The target is a Fido domain-containing protein, and its binding site is a largely helical surface where nonpolar side chains lie among polar and charged ones. The binder was a 79-residue helical miniprotein.

Target sequence: MSTDREIVWLTSDLVQAFHAQQLKLFGGPPGIRDEGALESALGRPVNRVAYAEEAEVDLAELAAAYAFGIAKNHPFIDGNKRAALLALVTFLGLNDLDFLADEAEAVVMIRSLAAGEIDESGLTRWIRDNWPA

Starting binder sequence: MEEKFEDYKKKRNKLLDRLLKAKTPEELFSVFAEFEKLVEEIYSDLESFDEDDPEVISVVGFYLYFLAKAVVKYYKLTN

Modelled complex:
């Protein structure tokens, strides 16, 4: 198994912190709706790497897994779509990848993911298409 | 709004440059406070708060992009 030391993973504390920060502007009830759902969402990309025996998993796929897990599992009382986007962009940034997509388009993509209009693979492809070289 | 929003993006870019040059959490928090004032100004100019309104979507993206950059910078300053 590839070591986790090469990838900087999001921690629950970090995700809860930036979730709380964005609520200061956008409002909404604070707090976690389901702690197990949050753990599951944050474990999704880690598990993806753990089970990738012969195929390489790129950072775009892992970022999409974070966003999908948070948007799908709805771990917070409110602000889950915004937290999903923050997780995606923050994860890429922690791993030294500058995600330069149009940020309004990124908001729309996460909303489409949450609505089931695109799937995780579709989000992954969109991240790859907007990846700086 | 489009021309005004491009001016807002220019102001954000100057703040981002200062954010990336910050050497302490205190400097980072100071820059972020200025950014929050800019976002509050934009937010106060909105005619609608409908999440489907293109202007609202733009402000959400505007804010979240900078917040993510600030989180990454904070992590690197403290780790």
């Amino acid at each position: 198994m590839s070591t986790d030391r090469e990838i900087v993973w999001l921690t629950s504390d970090l995700v809860q912190a930036f979730h709380a920060q964005q609520l200061k502007l956008f409002g909404g009830p604070p707090g976690i709706r389901d702690e197990g759902a949050l753990e599951s969402a944050l474990g999704r990309p880690v598990n993806r790497v753990a089970y990738a025996e012969e195929a390489e998993v790129d950072l775009a796929e892992l970022a999409a897994a974070y966003a999908f897990g948070i948007a799908k599992n709805h771990p917070f009382i409110d602000g889950n779509k915004r937290a999903a986007l923050l997780a995606l962009v923050t994860f890429l940034g922690l791993n030294d990848l500058d995600f330069l997509a149009d940020e309004a388009e990124a908001v729309v993509m996460i909303r489409s993911l949450a609505a089931g209009e695109i799937d995780e693979s579709g989000l992954t492809r969109w991240i790859r298409d907007n990846w700086p070289a | 709004m489009e021309e005004k929003f491009e001016d807002y993006k220019k102001k954000r870019n100057k703040l981002l440059d200062r954010l990336l040059k910050a050497k302490t959490p205190e400097e980072l928090f100071s820059v972020f406070a200025e950014f929050e004032k800019l976002v509050e100004e934009i937010y106060s100019d909105l005619e609608s708060f409908d999440e489907d309104d293109p202007e609202v979507i733009s402000v959400v993206g505007f804010y979240l992009y900078f917040l993510a950059k600030a989180v990454v910078k904070y992590y690197k300053l403290t780790n």

The binder's third helix ran along the site, from the target's Val107 and Arg111, across Leu86, to Leu94 and Asp96, while its second helix lay beside the target's Gln21, Leu25 and Phe26. All structures were computed, and every verdict on binding is a prediction drawn from a modelled interface, not a measurement. Each candidate was compared with the reference, the best design up to that point.

The first change was Val60→Glu, in the binder's third helix, where valine touched the target's Phe26, Arg82 and Val107. Should it be adopted, the prediction ran, the target would be held more tightly. Glutamate kept those neighbors and added a salt bridge to the target's Arg111, probably because its chain was long enough to carry a negative charge past the nonpolar patch. This candidate became the reference.

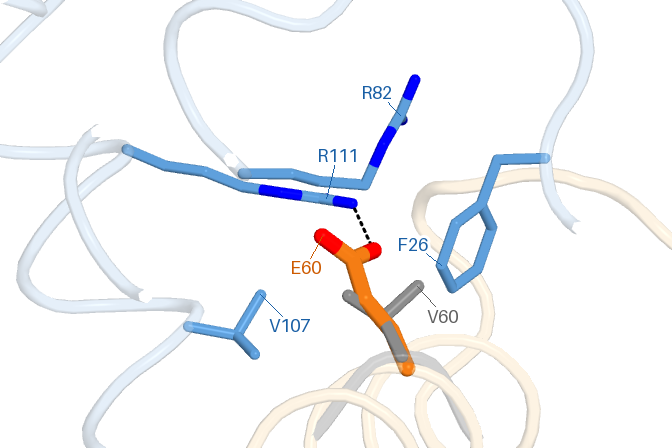
Val60→Glu beside the target's Phe26, Arg82, Val107 and Arg111, with the old side chain gray, the new one orange and target residues blue. The close-ups each come from a single predicted structure, whose polar contacts are dashed; the text goes by what most predictions agree on, which may be fewer bonds.

Phe62→Lys replaced a third-helix ring that only grazed the target's Glu103. Checked in silico, it looked like a wash, and the reference stood. Lysine formed a salt bridge with Glu103, but the binder's Lys9 lost its own, so one pairing may simply have replaced another.

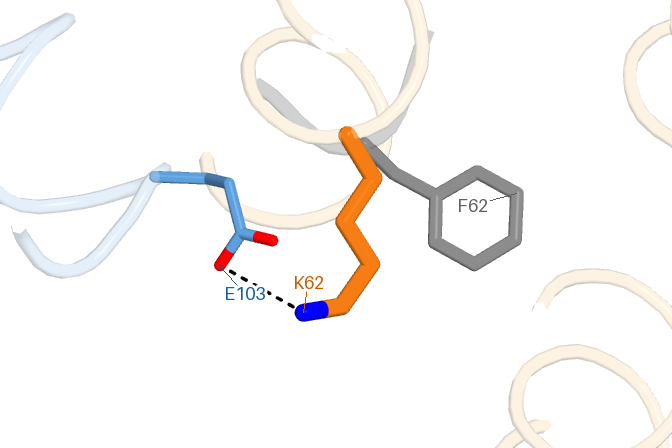
Phe62→Lys with the target's Glu103.

Arg18→Lys, Glu41→Asp and Glu60→Val came together. The binder's Arg18 and Glu41, in the first and second helices, had no lasting target contacts, while Glu60 bridged to Arg111. Predicted affinity decreased relative to the reference. Valine still met Phe26 and Val107 but lost both arginines, and the other new residues stayed clear of the target. The reversal at position 60 was the likely cause, since the first candidate had isolated that difference.

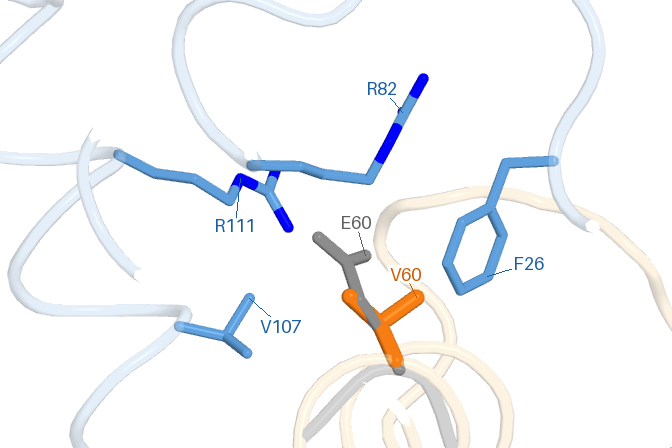
Glu60→Val with the target's Phe26, Arg82, Val107 and Arg111.

Tyr65→Ile altered a third-helix residue resting against the target's Glu103. The modelled complex was about as tight as the reference, which was retained. Isoleucine reached the target's Val89 and Phe99 as well as Glu103, while the binder's Glu60 slipped from Arg82, so gains and losses may have cancelled.

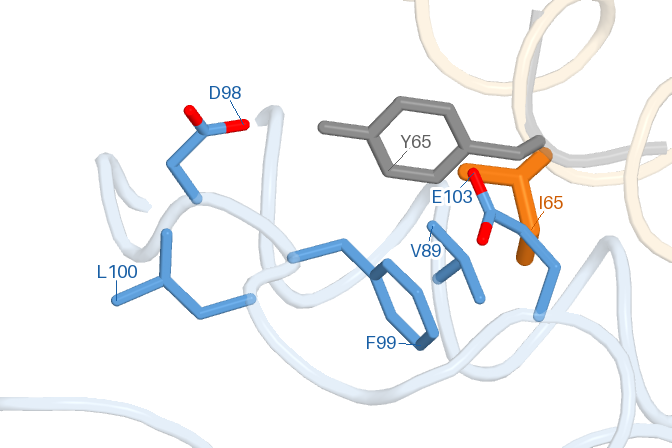
Tyr65→Ile near the target's Val89, Phe99 and Glu103.

The next candidate combined Lys9→His, Val71→Ser and Val72→Trp. Lys9, in the first helix, paired with the target's Glu103. In the third helix, Val71 touched the target's Leu14, Phe18 and Thr90, and Val72 touched Thr90, Gly93 and Leu94. With these changes in place, predicted binding was weaker. Histidine made no lasting contact, serine kept only Phe18, and tryptophan lost Thr90. Poorer nonpolar packing was a plausible cause, though no single change could be blamed.

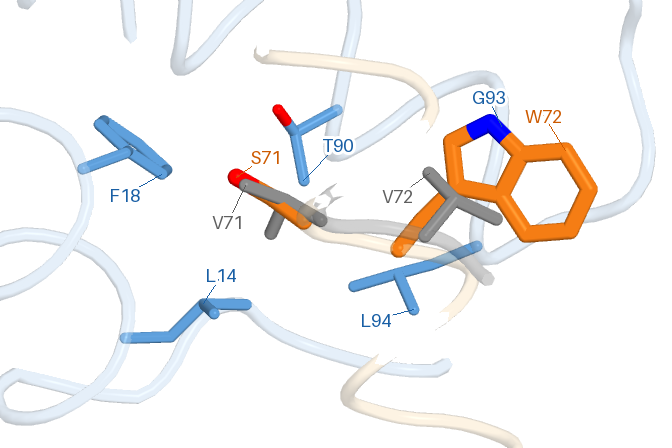
Val71→Ser and Val72→Trp with the target's Leu14, Phe18, Thr90, Gly93 and Leu94.

Leu67→Phe enlarged a third-helix side chain lying against the target's Gln21, Gln22 and Leu86. Were it adopted, the target was expected to be held far more weakly. The ring kept Gln21 and Leu86 and exchanged Gln22 for Phe18. That hardly explained so large a drop, but a rigid ring may have fitted poorly where leucine sat comfortably.

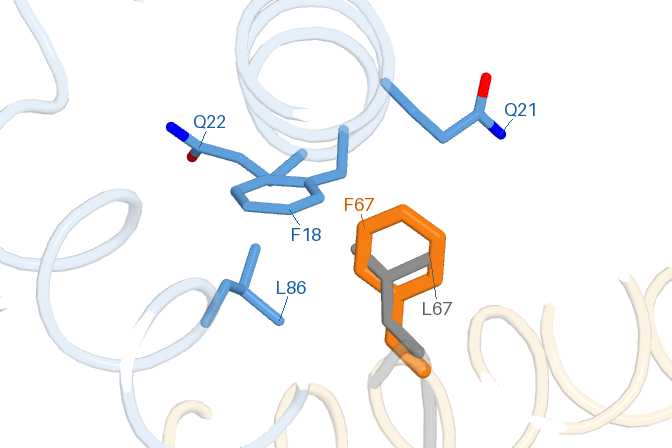
Leu67→Phe among the target's Phe18, Gln21, Gln22 and Leu86.

Gly61→Lys added a side chain where the third helix just brushed the target's Glu103 and Val107. In silico, this looked like a large downgrade. Lysine lay against Glu103 and Ala104 without forming a salt bridge, while the binder's Ile57 lost Ala104 and Glu60 lost Val107. The added bulk probably pushed its neighbors off the surface.

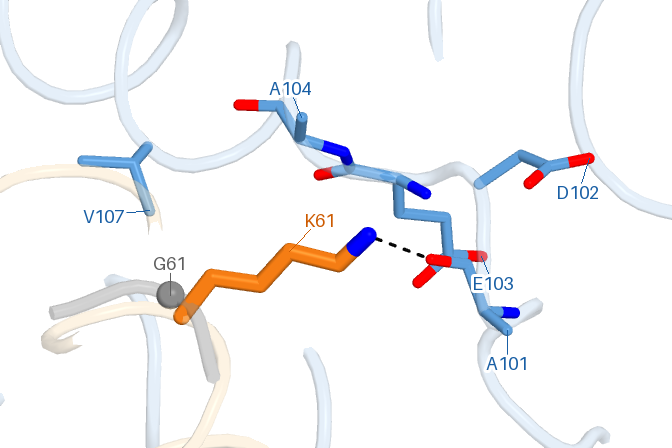
Gly61→Lys beside the target's Glu103, Ala104 and Val107.

Tyr63→His, Leu67→Gln and Val72→Ala all fell in the third helix. Tyr63 covered the target's Gln22, Leu25 and Phe26, Leu67 met Gln21, Gln22 and Leu86, and Val72 met Thr90, Gly93 and Leu94. Computed affinity fell far below the reference. Histidine and glutamine both lost Gln22, and alanine kept only Gly93. Glutamine's new hydrogen bond to Gln21 apparently could not repay the combined loss of nonpolar surface.

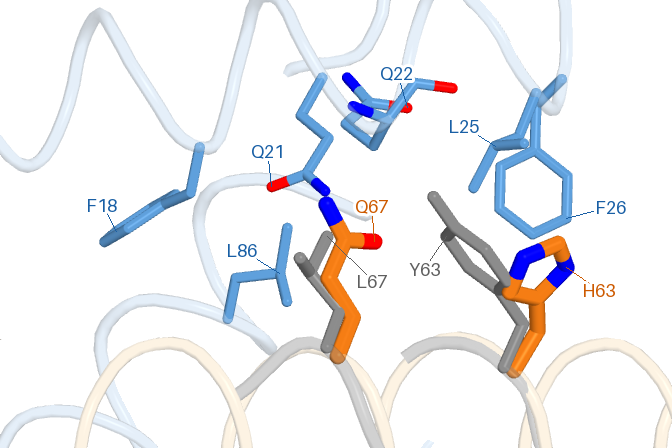
Tyr63→His and Leu67→Gln with the target's Phe18, Gln21, Gln22, Leu25, Phe26 and Leu86.

Val39→Trp enlarged a second-helix residue touching the target's Leu25. This complex was predicted to be about as tight as the reference, and the change was not kept. Tryptophan also reached Phe26, but the binder's Glu51 lost a backbone hydrogen bond to Arg111, among other shifts. Extra bulk here seemed to offer no net benefit.

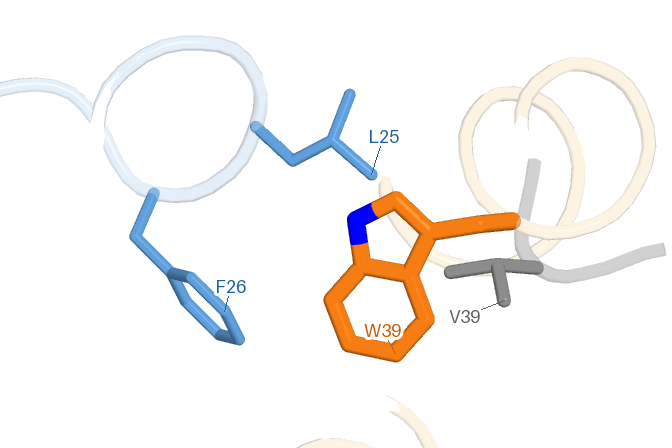
Val39→Trp with the target's Leu25 and Phe26.

Ala33→Ser, Val39→Ser and Lys76→Arg were made together. In the second helix, Ala33 had no stable target contact and Val39 touched Leu25, while Lys76, near the end of the third, paired with the target's Asp96. With them in place, modelled binding was stronger. Ser33 remained uninvolved and Ser39 still met Leu25. Arginine kept the salt bridge and added a hydrogen bond to the backbone of the target's Gly93. Its branched tip, able to serve both partners, offered a plausible explanation, but no change was tested alone. All three were carried into the new reference.

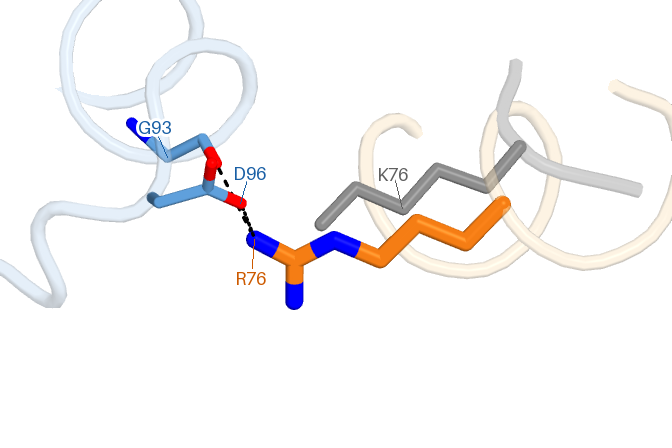
Lys76→Arg with the target's Gly93 and Asp96.

Tyr63→Val removed the ring spanning the target's Gln22, Leu25 and Phe26. If adopted, it was predicted to loosen the hold on the target. Valine lost Gln22, and the binder's Ser39 and Tyr43 both came away from Leu25. As histidine had also missed Gln22, this patch seemed to need tyrosine's reach.

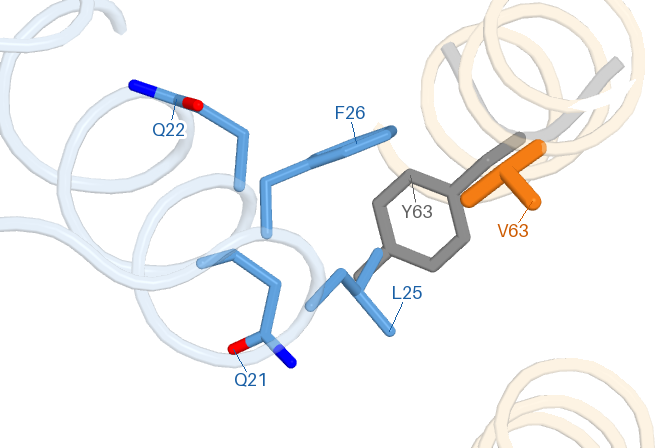
Tyr63→Val with the target's Gln21, Gln22, Leu25 and Phe26.

Tyr75→Arg replaced a ring near the end of the third helix that leaned on the target's Val8 and Leu94. The computed result looked like a draw, leaving the reference unchanged. Arginine lost Val8 but kept Leu94, suggesting that its long stem supplied enough packing at this edge.

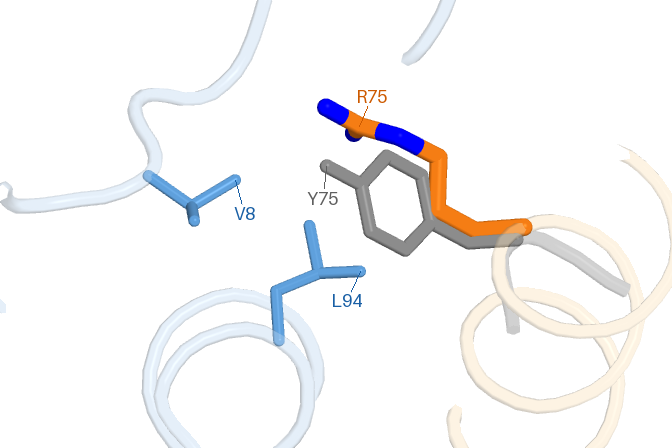
Tyr75→Arg with the target's Val8 and Leu94.

Leu67→Phe was then applied to the newer reference, in which leucine touched the target's Phe18, Gln21 and Leu86. Predicted affinity decreased. Phenylalanine had exactly the same partners, so contacts alone gave no explanation, though a loss in both backgrounds pointed to a mismatch of shape.

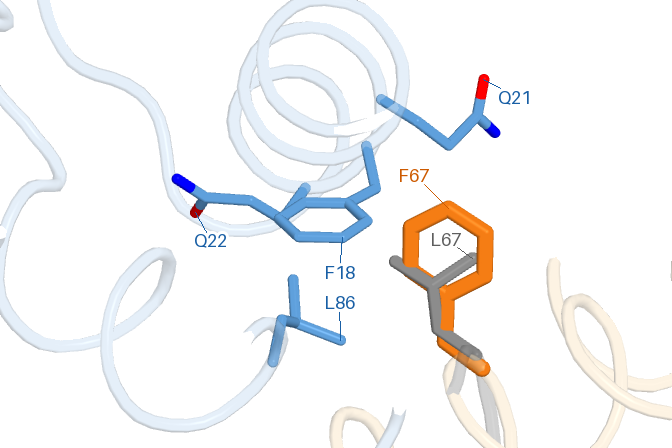
Leu67→Phe in the newer reference, with the target's Phe18, Gln21, Gln22 and Leu86.

Glu40→Arg reversed the charge of a second-helix residue next to the target's Leu25. The modelled complex matched the reference in strength, and glutamate stayed. Arginine touched the same leucine, a contact that presumably depended little on charge.

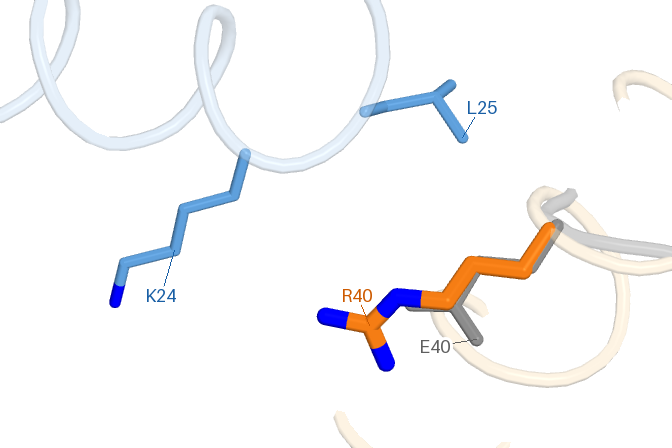
Glu40→Arg near the target's Lys24 and Leu25.

Another candidate joined Tyr43→Gln, Glu60→Tyr and Arg76→Ala. Tyr43, in the second helix, lay on the target's Leu25 and Phe26. Glu60 touched Phe26, Arg82 and Val107 and paired with Arg111, while Arg76 held Gly93 and Asp96. With these changes, binding was expected to be weaker. Glutamine kept only Leu25, Tyr60 kept only Phe26, and alanine lost hold of the target. Removing salt bridges at both ends of the third helix probably contributed, though the effects could not be separated.

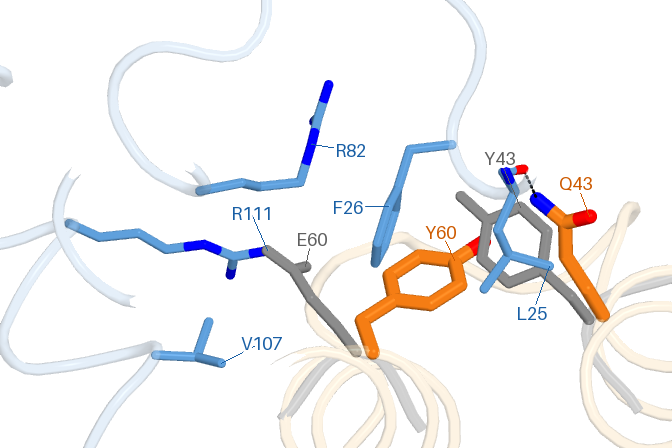
Tyr43→Gln and Glu60→Tyr with the target's Leu25, Phe26, Arg82, Val107 and Arg111.

Asp52→Tyr changed a residue in the loop before the third helix that formed a salt bridge with the target's Arg111. Should it be adopted, the model indicated, the target would be held about equally tightly, so the reference stood. Tyrosine hardly reached Arg111, but Glu60 still paired with it and the binder's Glu51 regained its backbone hydrogen bond, which may have compensated.

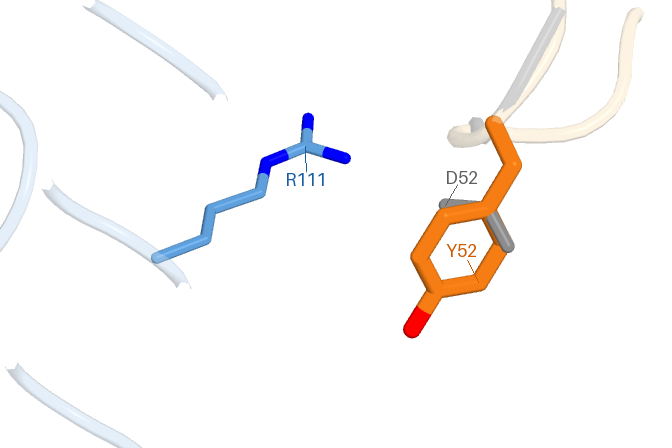
Asp52→Tyr with the target's Arg111.

The best design overall carried Ala33→Ser, Val39→Ser, Val60→Glu and Lys76→Arg. It was predicted to bind better than the starting design, with a confidently modelled interface.

Final binder sequence: MEEKFEDYKKKRNKLLDRLLKAKTPEELFSVFSEFEKLSEEIYSDLESFDEDDPEVISVEGFYLYFLAKAVVKYYRLTN

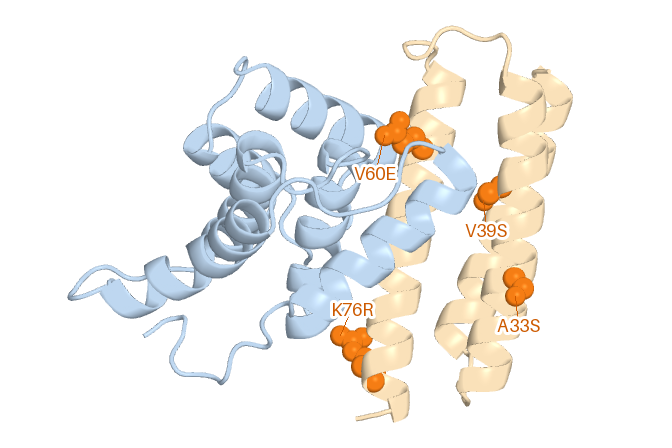
The final complex, with the target pale blue, the binder pale orange and side chains that differ from the start as orange spheres.

For this target, the predictions favored a helix with a nonpolar middle and a charged anchor toward each end. The clearest preferences on the binder were glutamate at 60 to reach the target's Arg111, glycine at 61 for close approach, tyrosine at 63 over the target's Gln22, Leu25 and Phe26, and leucine at 67 against the target's Leu86. Arginine at 76, facing the target's Gly93 and Asp96, and valines at 71 and 72, around its Thr90, had support only from combined changes. The binder's Ile57, Leu64 and Ala68 completed the nonpolar face but were never varied.

Binder positions 39, 40, 52, 62, 65 and 75 tolerated the substitutions tried, and added contacts there did not by themselves improve predicted binding. The predictions argued against a long side chain at 61, an aromatic ring at 67, a small residue at 63, and trading the central nonpolar packing for smaller or polar groups.